# Editing a minibinder against Stage V sporulation protein G

The target is Stage V sporulation protein G (SpoVG), a small bacterial protein. The site considered here consists mostly of strands, with adjoining loops and a little helix, and mixes aromatic and other nonpolar side chains with charged ones.

Target sequence: MQVTSVKVTKISGKGSFKGYAEVVLDNCFVVENIRIFERDGRFMLAFPSRKTKGGKFINVAHPINNETREMITEAVKKCC

The binder is a helical miniprotein of 66 residues.

Starting sequence: SPEEREIRRLLEKAKEVLGPEEAERYLRLLRSRGVSKSMIKFFLELAIHNPARANEPFEYIIKEAQ

Structure prediction before any mutation:
Amino acid sequence: MQVTSVKVTKISGKGSFKGYAEVVLDNCFVVENIRIFERDGRFMLAFPSRKTKGGKFINVAHPINNETREMITEAVKKCC
Amino acid sequence: SPEEREIRRLLEKAKEVLGPEEAERYLRLLRSRGVSKSMIKFFLELAIHNPARANEPFEYIIKEAQ
Repeated sequence: MQVTSVKVTKISGKGSFKGYAEVVLDNCFVVENIRIFERDGRFMLAFPSRKTKGGKFINVAHPINNETREMITEAVKKCC
Repeated sequence: SPEEREIRRLLEKAKEVLGPEEAERYLRLLRSRGVSKSMIKFFLELAIHNPARANEPFEYIIKEAQ
């Protein structure tokens, strides 16, 4: 599975939240509303989430292993 | 200190998203692990923007940030 396209929308500001990403996987599946965080050389993505009836938040579309998470993170980082 | 004021402001925002008890528990967890104030701010901002990450295992979150 490969990231085949990345779109980054940067925001201005002083905090760690730097903007949004959209990634296309294998030219056929998009994940939107990925949030980009960067501070002091640390780079992390937050994937789309929703609130449950019990008040907890869960990820809706996200990597389920570190290899995939790192692959997507590096692809987005290259476009920043 | 300016950093402690910013941490307190971020905590108040996290209380709005997670609820007061959960937000304070999360900050206590971060402080107990001895991470820097810069890391505390980073994780509070992450939790504010994606609360689902505040529920992930702490060591996983720290490892990913490095």

Every complex described here is a computed model, and every binding outcome is a prediction drawn from such models rather than a measurement. Each trial applies a set of edits to the incumbent, the best binder so far, and is judged against it. The starting design has no reliable placement on the target, so its residues cannot be assigned contacts.

## Helix 3 and its surroundings

Trial 1 changes L to S at position 46 in helix 3, N to Q at position 50 in the following loop, and A to G at position 65 in helix 4. In the model, these edits make the binder less sticky toward the target. No dependable placement emerges to explain why, though serine and glycine both favor helices less than the residues they replace.

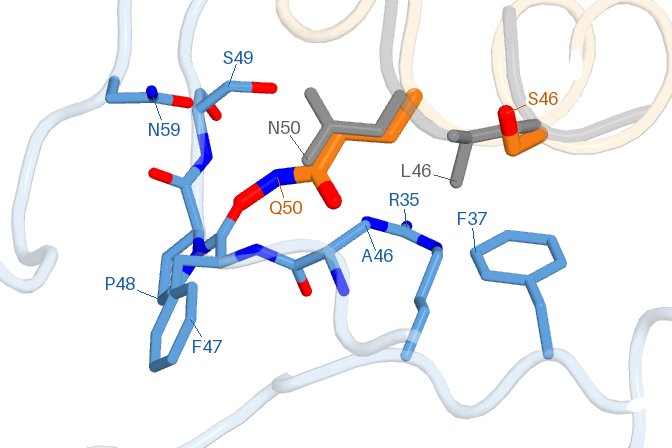
Binder edits N to Q at position 50 and L to S at position 46, with old side chains in gray, new ones in orange, and target residues including F37, F47 and N59 in blue. Here and below, any dashes link polar atoms that lie close in one sampled model; a bond that most other predictions lack is treated as absent in the text.

Trial 2 changes F to M at position 42 and L to M at position 46, both in helix 3, plus A to L at loop position 52. The prediction reads as a non-event for binding, and the starting design stays. Placement remains uncertain, but all three positions stay nonpolar, which may be why little changes.

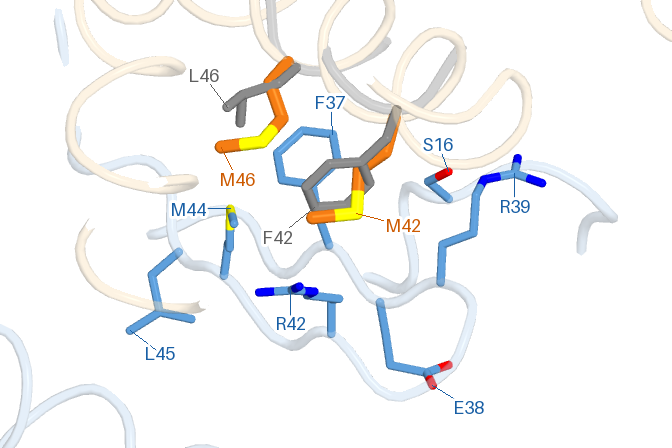
Binder edits F to M at position 42 and L to M at position 46, with target F37, R39, R42 and M44.

Trial 3 changes E to P at position 45 in helix 3 and E to K at position 64 in helix 4. Following these edits, the complex is predicted to be less stable. There are no trustworthy contacts to consult, although proline lacks the backbone hydrogen that a helix relies on and could distort helix 3.

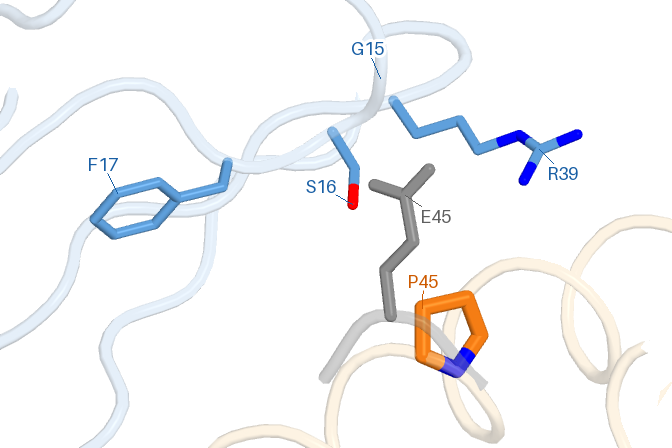
Binder edit E to P at position 45, with target G15, S16, F17 and R39.

Trial 4 changes V to H at position 17 in helix 1, E to I at position 45 and L to G at position 46. The variant's computed affinity decreases, and its position on the target is unresolved. Glycine may loosen helix 3, but either companion edit could also be responsible.

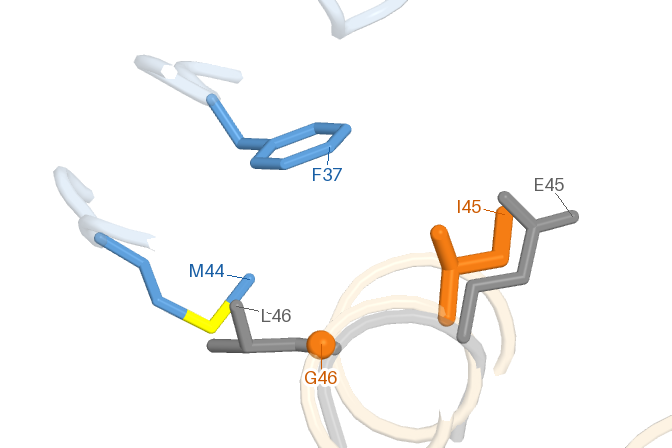
Binder edits E to I at position 45 and L to G at position 46, with target F37 and M44 and the old binder overlaid on the new pose.

Trial 5 changes N to V at loop position 50 and E to D at position 64. Predicted binding is worse than the incumbent's. Valine gives up a hydrogen-bonding amide and aspartate suits helices less than glutamate, but without a settled complex the cause stays open.

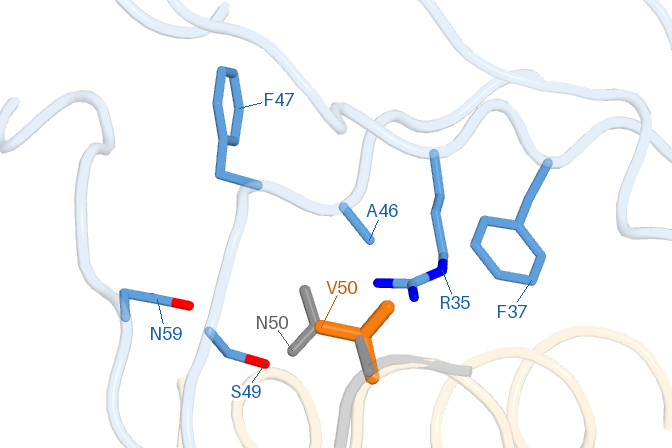
Binder edit N to V at position 50, with target A46, F47, S49 and N59.

Trial 6 changes E to D at position 45 and L to F at position 46, shortening an acid and enlarging its neighbor in helix 3. The pair renders the modelled binder less sticky. Its docking is too uncertain to show whether reach or bulk is at fault.

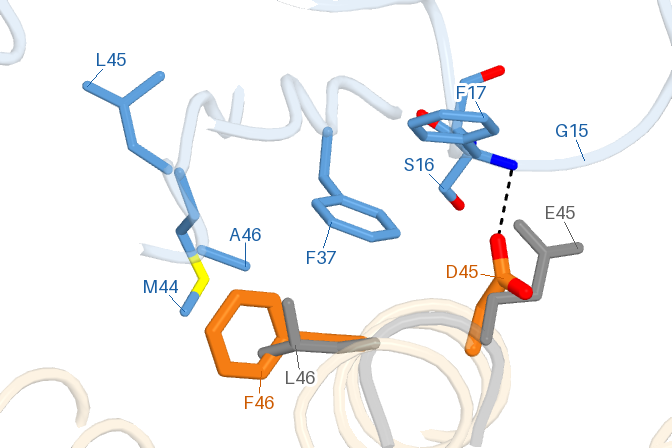
Binder edits E to D at position 45 and L to F at position 46, with target S16, F37 and M44.

Trial 7 changes E to A at position 45 and N to M at position 55 in helix 4. This amounts to a predicted loss for binding. Both edits trade polar groups for helix-friendly nonpolar ones, and no reliable contacts account for the result.

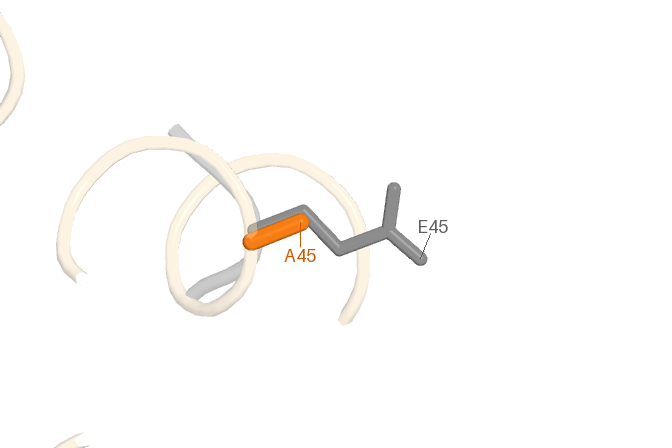
Binder edit E to A at position 45, with the old binder overlaid on the new pose and no target residue near enough to draw.

Trial 8 changes E to K at position 45 and R to Y at loop position 53. The resulting complex is expected to be less stable, and its geometry is unclear. Losing an acid might be unhelpful near a site rich in arginine, though that is only an inference.

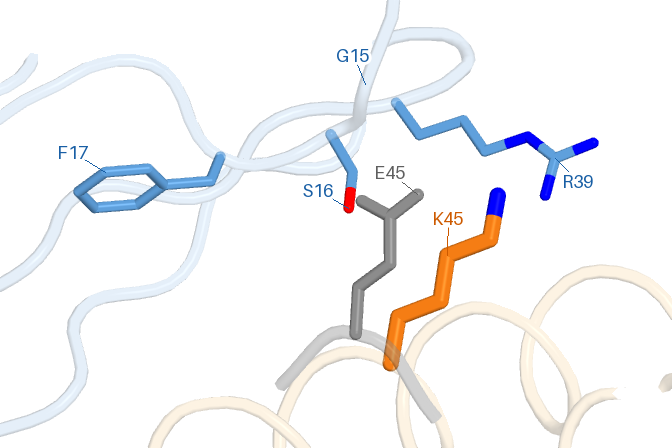
Binder edit E to K at position 45, with target G15, S16, F17 and R39.

Trial 9 changes K to I at position 41 and L to I at position 46 in helix 3, and P to A at position 57 in helix 4. Predicted affinity increases, and all three edits carry forward in a new incumbent.

The binder now takes a well-defined position. Its I41 rests against target R39, its I46 against target F37 and M44, and its A57 against target M44. Removing lysine may relieve repulsion from the arginine, isoleucine may fit the nonpolar patch better than leucine, and removing proline may let helix 4 settle. Because the edits arrive together, none can claim the credit alone.

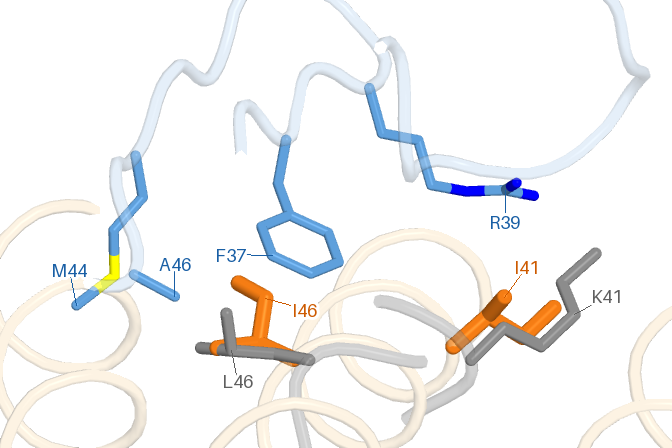
Binder edits L to I at position 46 and K to I at position 41, with target F37, R39, M44 and A46.

## The nonpolar patch and its polar rim

Trial 10 changes E to M at position 45 and E to D at position 56 in helix 4. In the incumbent, binder E45 lies against target G15 and S16 and hydrogen-bonds to that serine's side chain and backbone, while binder E56 forms a salt bridge with target R69. Computed binding falls below the incumbent's, and the defined placement is lost. Methionine cannot reproduce glutamate's hydrogen bonds, and the shorter aspartate may struggle to reach the arginine.

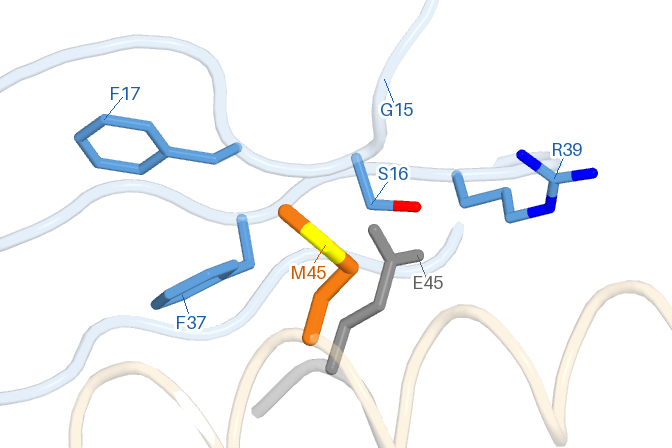
Binder edit E to M at position 45, with target G15, S16 and F17.

Trial 11 changes I to G at position 46, H to E at position 49 and Y to D at position 60. From helix 3, binder I46 touches target F37 and M44, and binder H49 touches target F17 and F37. From helix 4, binder Y60 leans on target R42 and M44 and hydrogen-bonds to the backbone of target F43.

The edits leave the binder less sticky in the prediction, with no clear seat on the target. Removing one side chain and turning two rings into acids probably strips away much of the cover for the nonpolar patch.

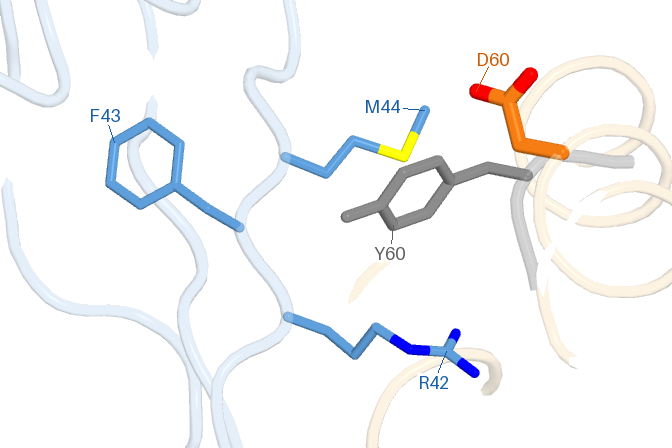
Binder edit Y to D at position 60, with target R42, F43 and M44 and the variant overlaid on the incumbent's pose.

Trial 12 changes I to W at position 41, F to Y at position 42 and I to L at position 46. Binder I41 meets target R39, binder F42 nestles among target S16, F37, E38, R39 and R42, and binder I46 covers target F37 and M44. The model counts this as a loss for binding and no longer places the binder reliably. The larger rings may crowd the interface, or the return to leucine may spoil the fit.

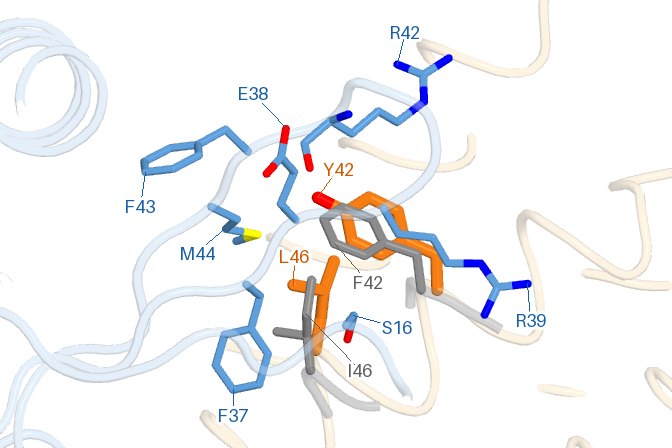
Binder edits F to Y at position 42 and I to L at position 46, with target F37, R39, R42 and M44.

## Around the target's R39 and D40 turn

Trial 13 changes S to R at position 38 in helix 3, E to D at position 56 and A to F at position 57. Binder S38 hydrogen-bonds to target R39 and D40, with its backbone also engaging that arginine. Binder E56 pairs with target R69, and binder A57 touches target M44.

After these edits the modelled complex is less stable and its arrangement uncertain. Large side chains may not fit where serine and alanine sit, and the shortened acid again puts the salt bridge at risk.

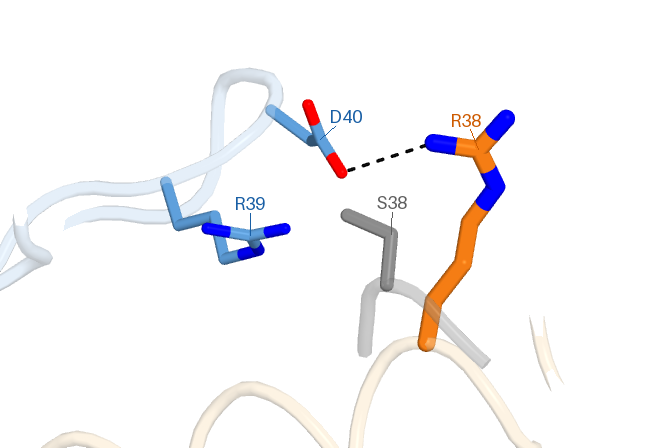
Binder edit S to R at position 38, with target R39 and D40.

Trial 14 changes S to E at position 38 and F to D at position 42. These replace the serine bonded to target R39 and D40 and the ring lodged beside target F37 and R42. Expected affinity drops, and no firm placement survives. Acids might seem suited to nearby arginines, but target E38 and D40 are close too, and aspartate probably cannot replace the ring's packing.

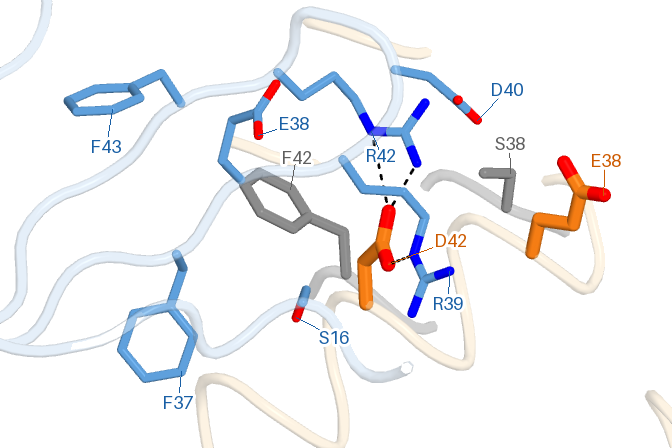
Binder edits F to D at position 42 and S to E at position 38, with target F37, E38, R39, D40 and R42.

Trial 15 changes F to D at position 42, E to Y at position 45 and E to A at position 56. The old residues supply, respectively, packing around target F37, hydrogen bonds to target S16 and the salt bridge to target R69. Predicted binding is far worse than the incumbent's. New contacts cannot be assigned, but the size of the fall plausibly reflects disturbing separate anchors at once.

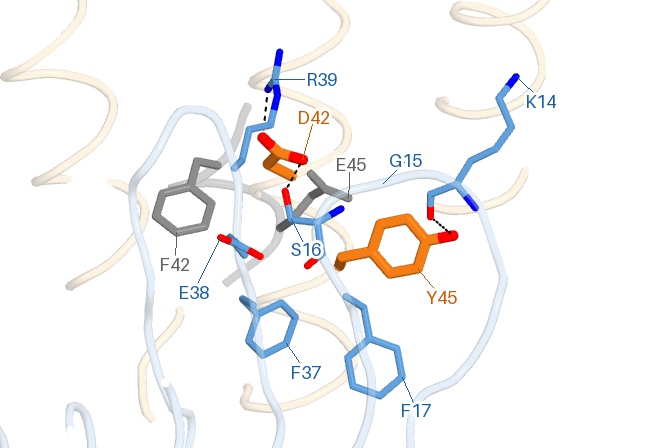
Binder edits F to D at position 42 and E to Y at position 45, with target G15, S16, F37 and R39.

Trial 16 changes F to Y at position 42 and A to M at position 52. Binder F42 sits among target S16, F37, E38, R39 and R42, while binder A52 in the loop touches target F57. The computed effect is a less sticky binder without a definite placement. Tyrosine has now appeared in two losing variants, suggesting that its hydroxyl is poorly accommodated, although the longer methionine could also interfere.

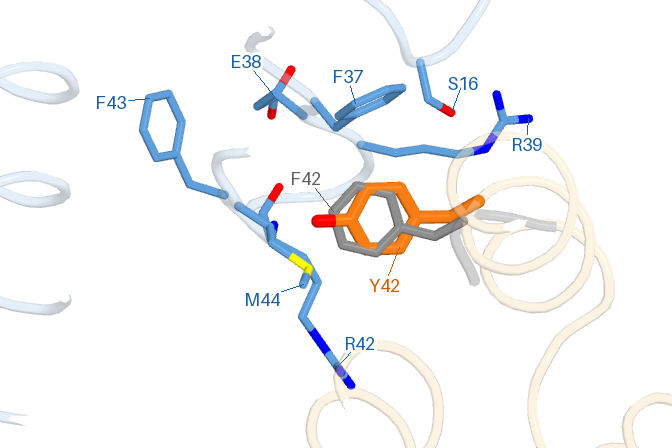
Binder edit F to Y at position 42, with target S16, F37, E38, R39 and R42.

Trial 17 changes I to V at position 41, F to L at position 42 and I to T at position 46. This shrinks three helix 3 residues whose partners include target F37, R39 and M44. The net prediction is little change in binding, so the incumbent stays.

Binder V41 still touches target R39, binder L42 meets target F37, R39, R42 and M44, and binder T46 keeps target M44 but loses F37. Elsewhere, binder H49 leaves target F17, binder E3 gains a salt bridge to target R39, and binder N50 and R53 gain hydrogen bonds to target N59. These polar contacts may offset the lost packing.

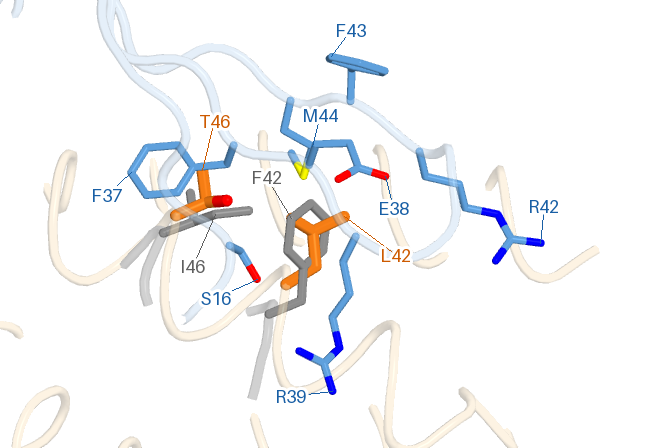
Binder edits F to L at position 42 and I to T at position 46, with target F37, R39, R42 and M44.

## The binder's loop and helix 4

Trial 18 changes R to Q at position 53 and E to A at position 64. Binder R53 lies against target N59 and hydrogen-bonds to target H62, while binder E64 rests on target R42. Following these edits, the complex is predicted to be far more stable, and both are kept.

Binder Q53 hydrogen-bonds to the backbone of target L45 and F47 and touches target A46. Binder N50 also gains a hydrogen bond to the backbone of target F47. Binder A64 stays against target R42 and now bonds to it through its own backbone. Glutamine's amide can both donate and accept hydrogen bonds, which probably suits exposed target backbone, while alanine may help the helix end settle. The two contributions cannot be separated.

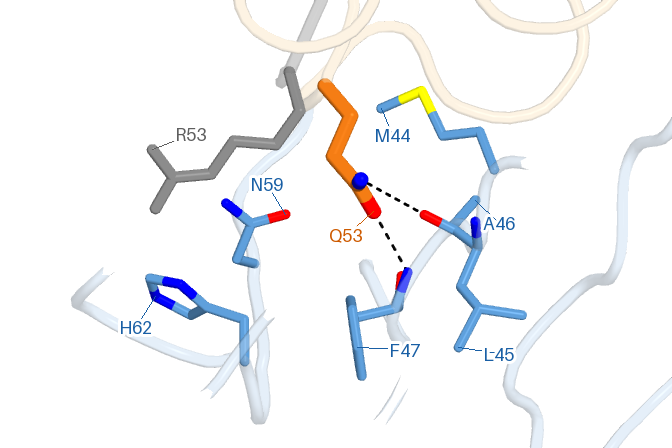
Binder edit R to Q at position 53, with target L45, A46, F47, N59 and H62.

## The whole interface

The best design overall comes from trial 18 and is predicted to bind far better than the start, with a confidently modelled interface. It carries K to I at position 41, L to I at position 46, R to Q at position 53, P to A at position 57 and E to A at position 64.

Final sequence: SPEEREIRRLLEKAKEVLGPEEAERYLRLLRSRGVSKSMIIFFLEIAIHNPAQANEAFEYIIKAAQ

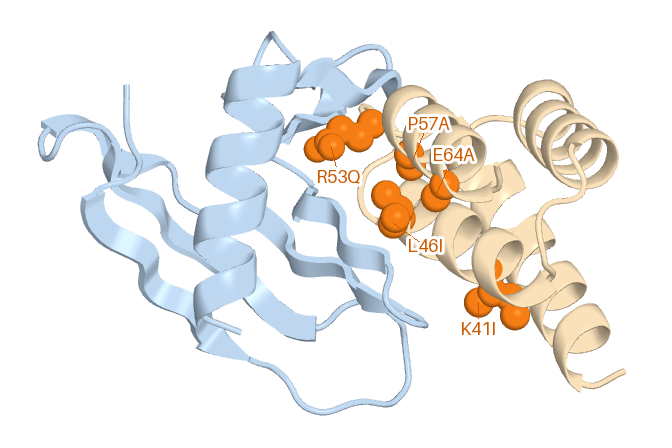
The final complex, with the target in pale blue, the binder in pale orange, and side chains that differ from the start as orange spheres.

Since no edit is tested alone, the preferences at each position are inferences. The predictions favor a largely nonpolar binder face over target F37, M44 and the neighboring arginines: isoleucine at positions 41 and 46, phenylalanine at 42 and a small alanine at 57, flanked by the rings of binder H49 and Y60. The smaller set of binder V41, L42 and T46 is tolerated as a group.

Around that face, they favor polar groups with suitable reach: binder S38 for target R39 and D40, binder E45 for target S16, and binder E56 for target R69. They also favor the amides of binder N50 and Q53 against the target's backbone, together with alanine at binder position 64.

The predictions disfavor combinations that replace binder E45, shorten binder E56, put glycine at position 46, put aspartate or tyrosine at 42, or turn the rings at 49 and 60 into acids. They likewise argue against adding bulk at binder positions 38, 41 and 57.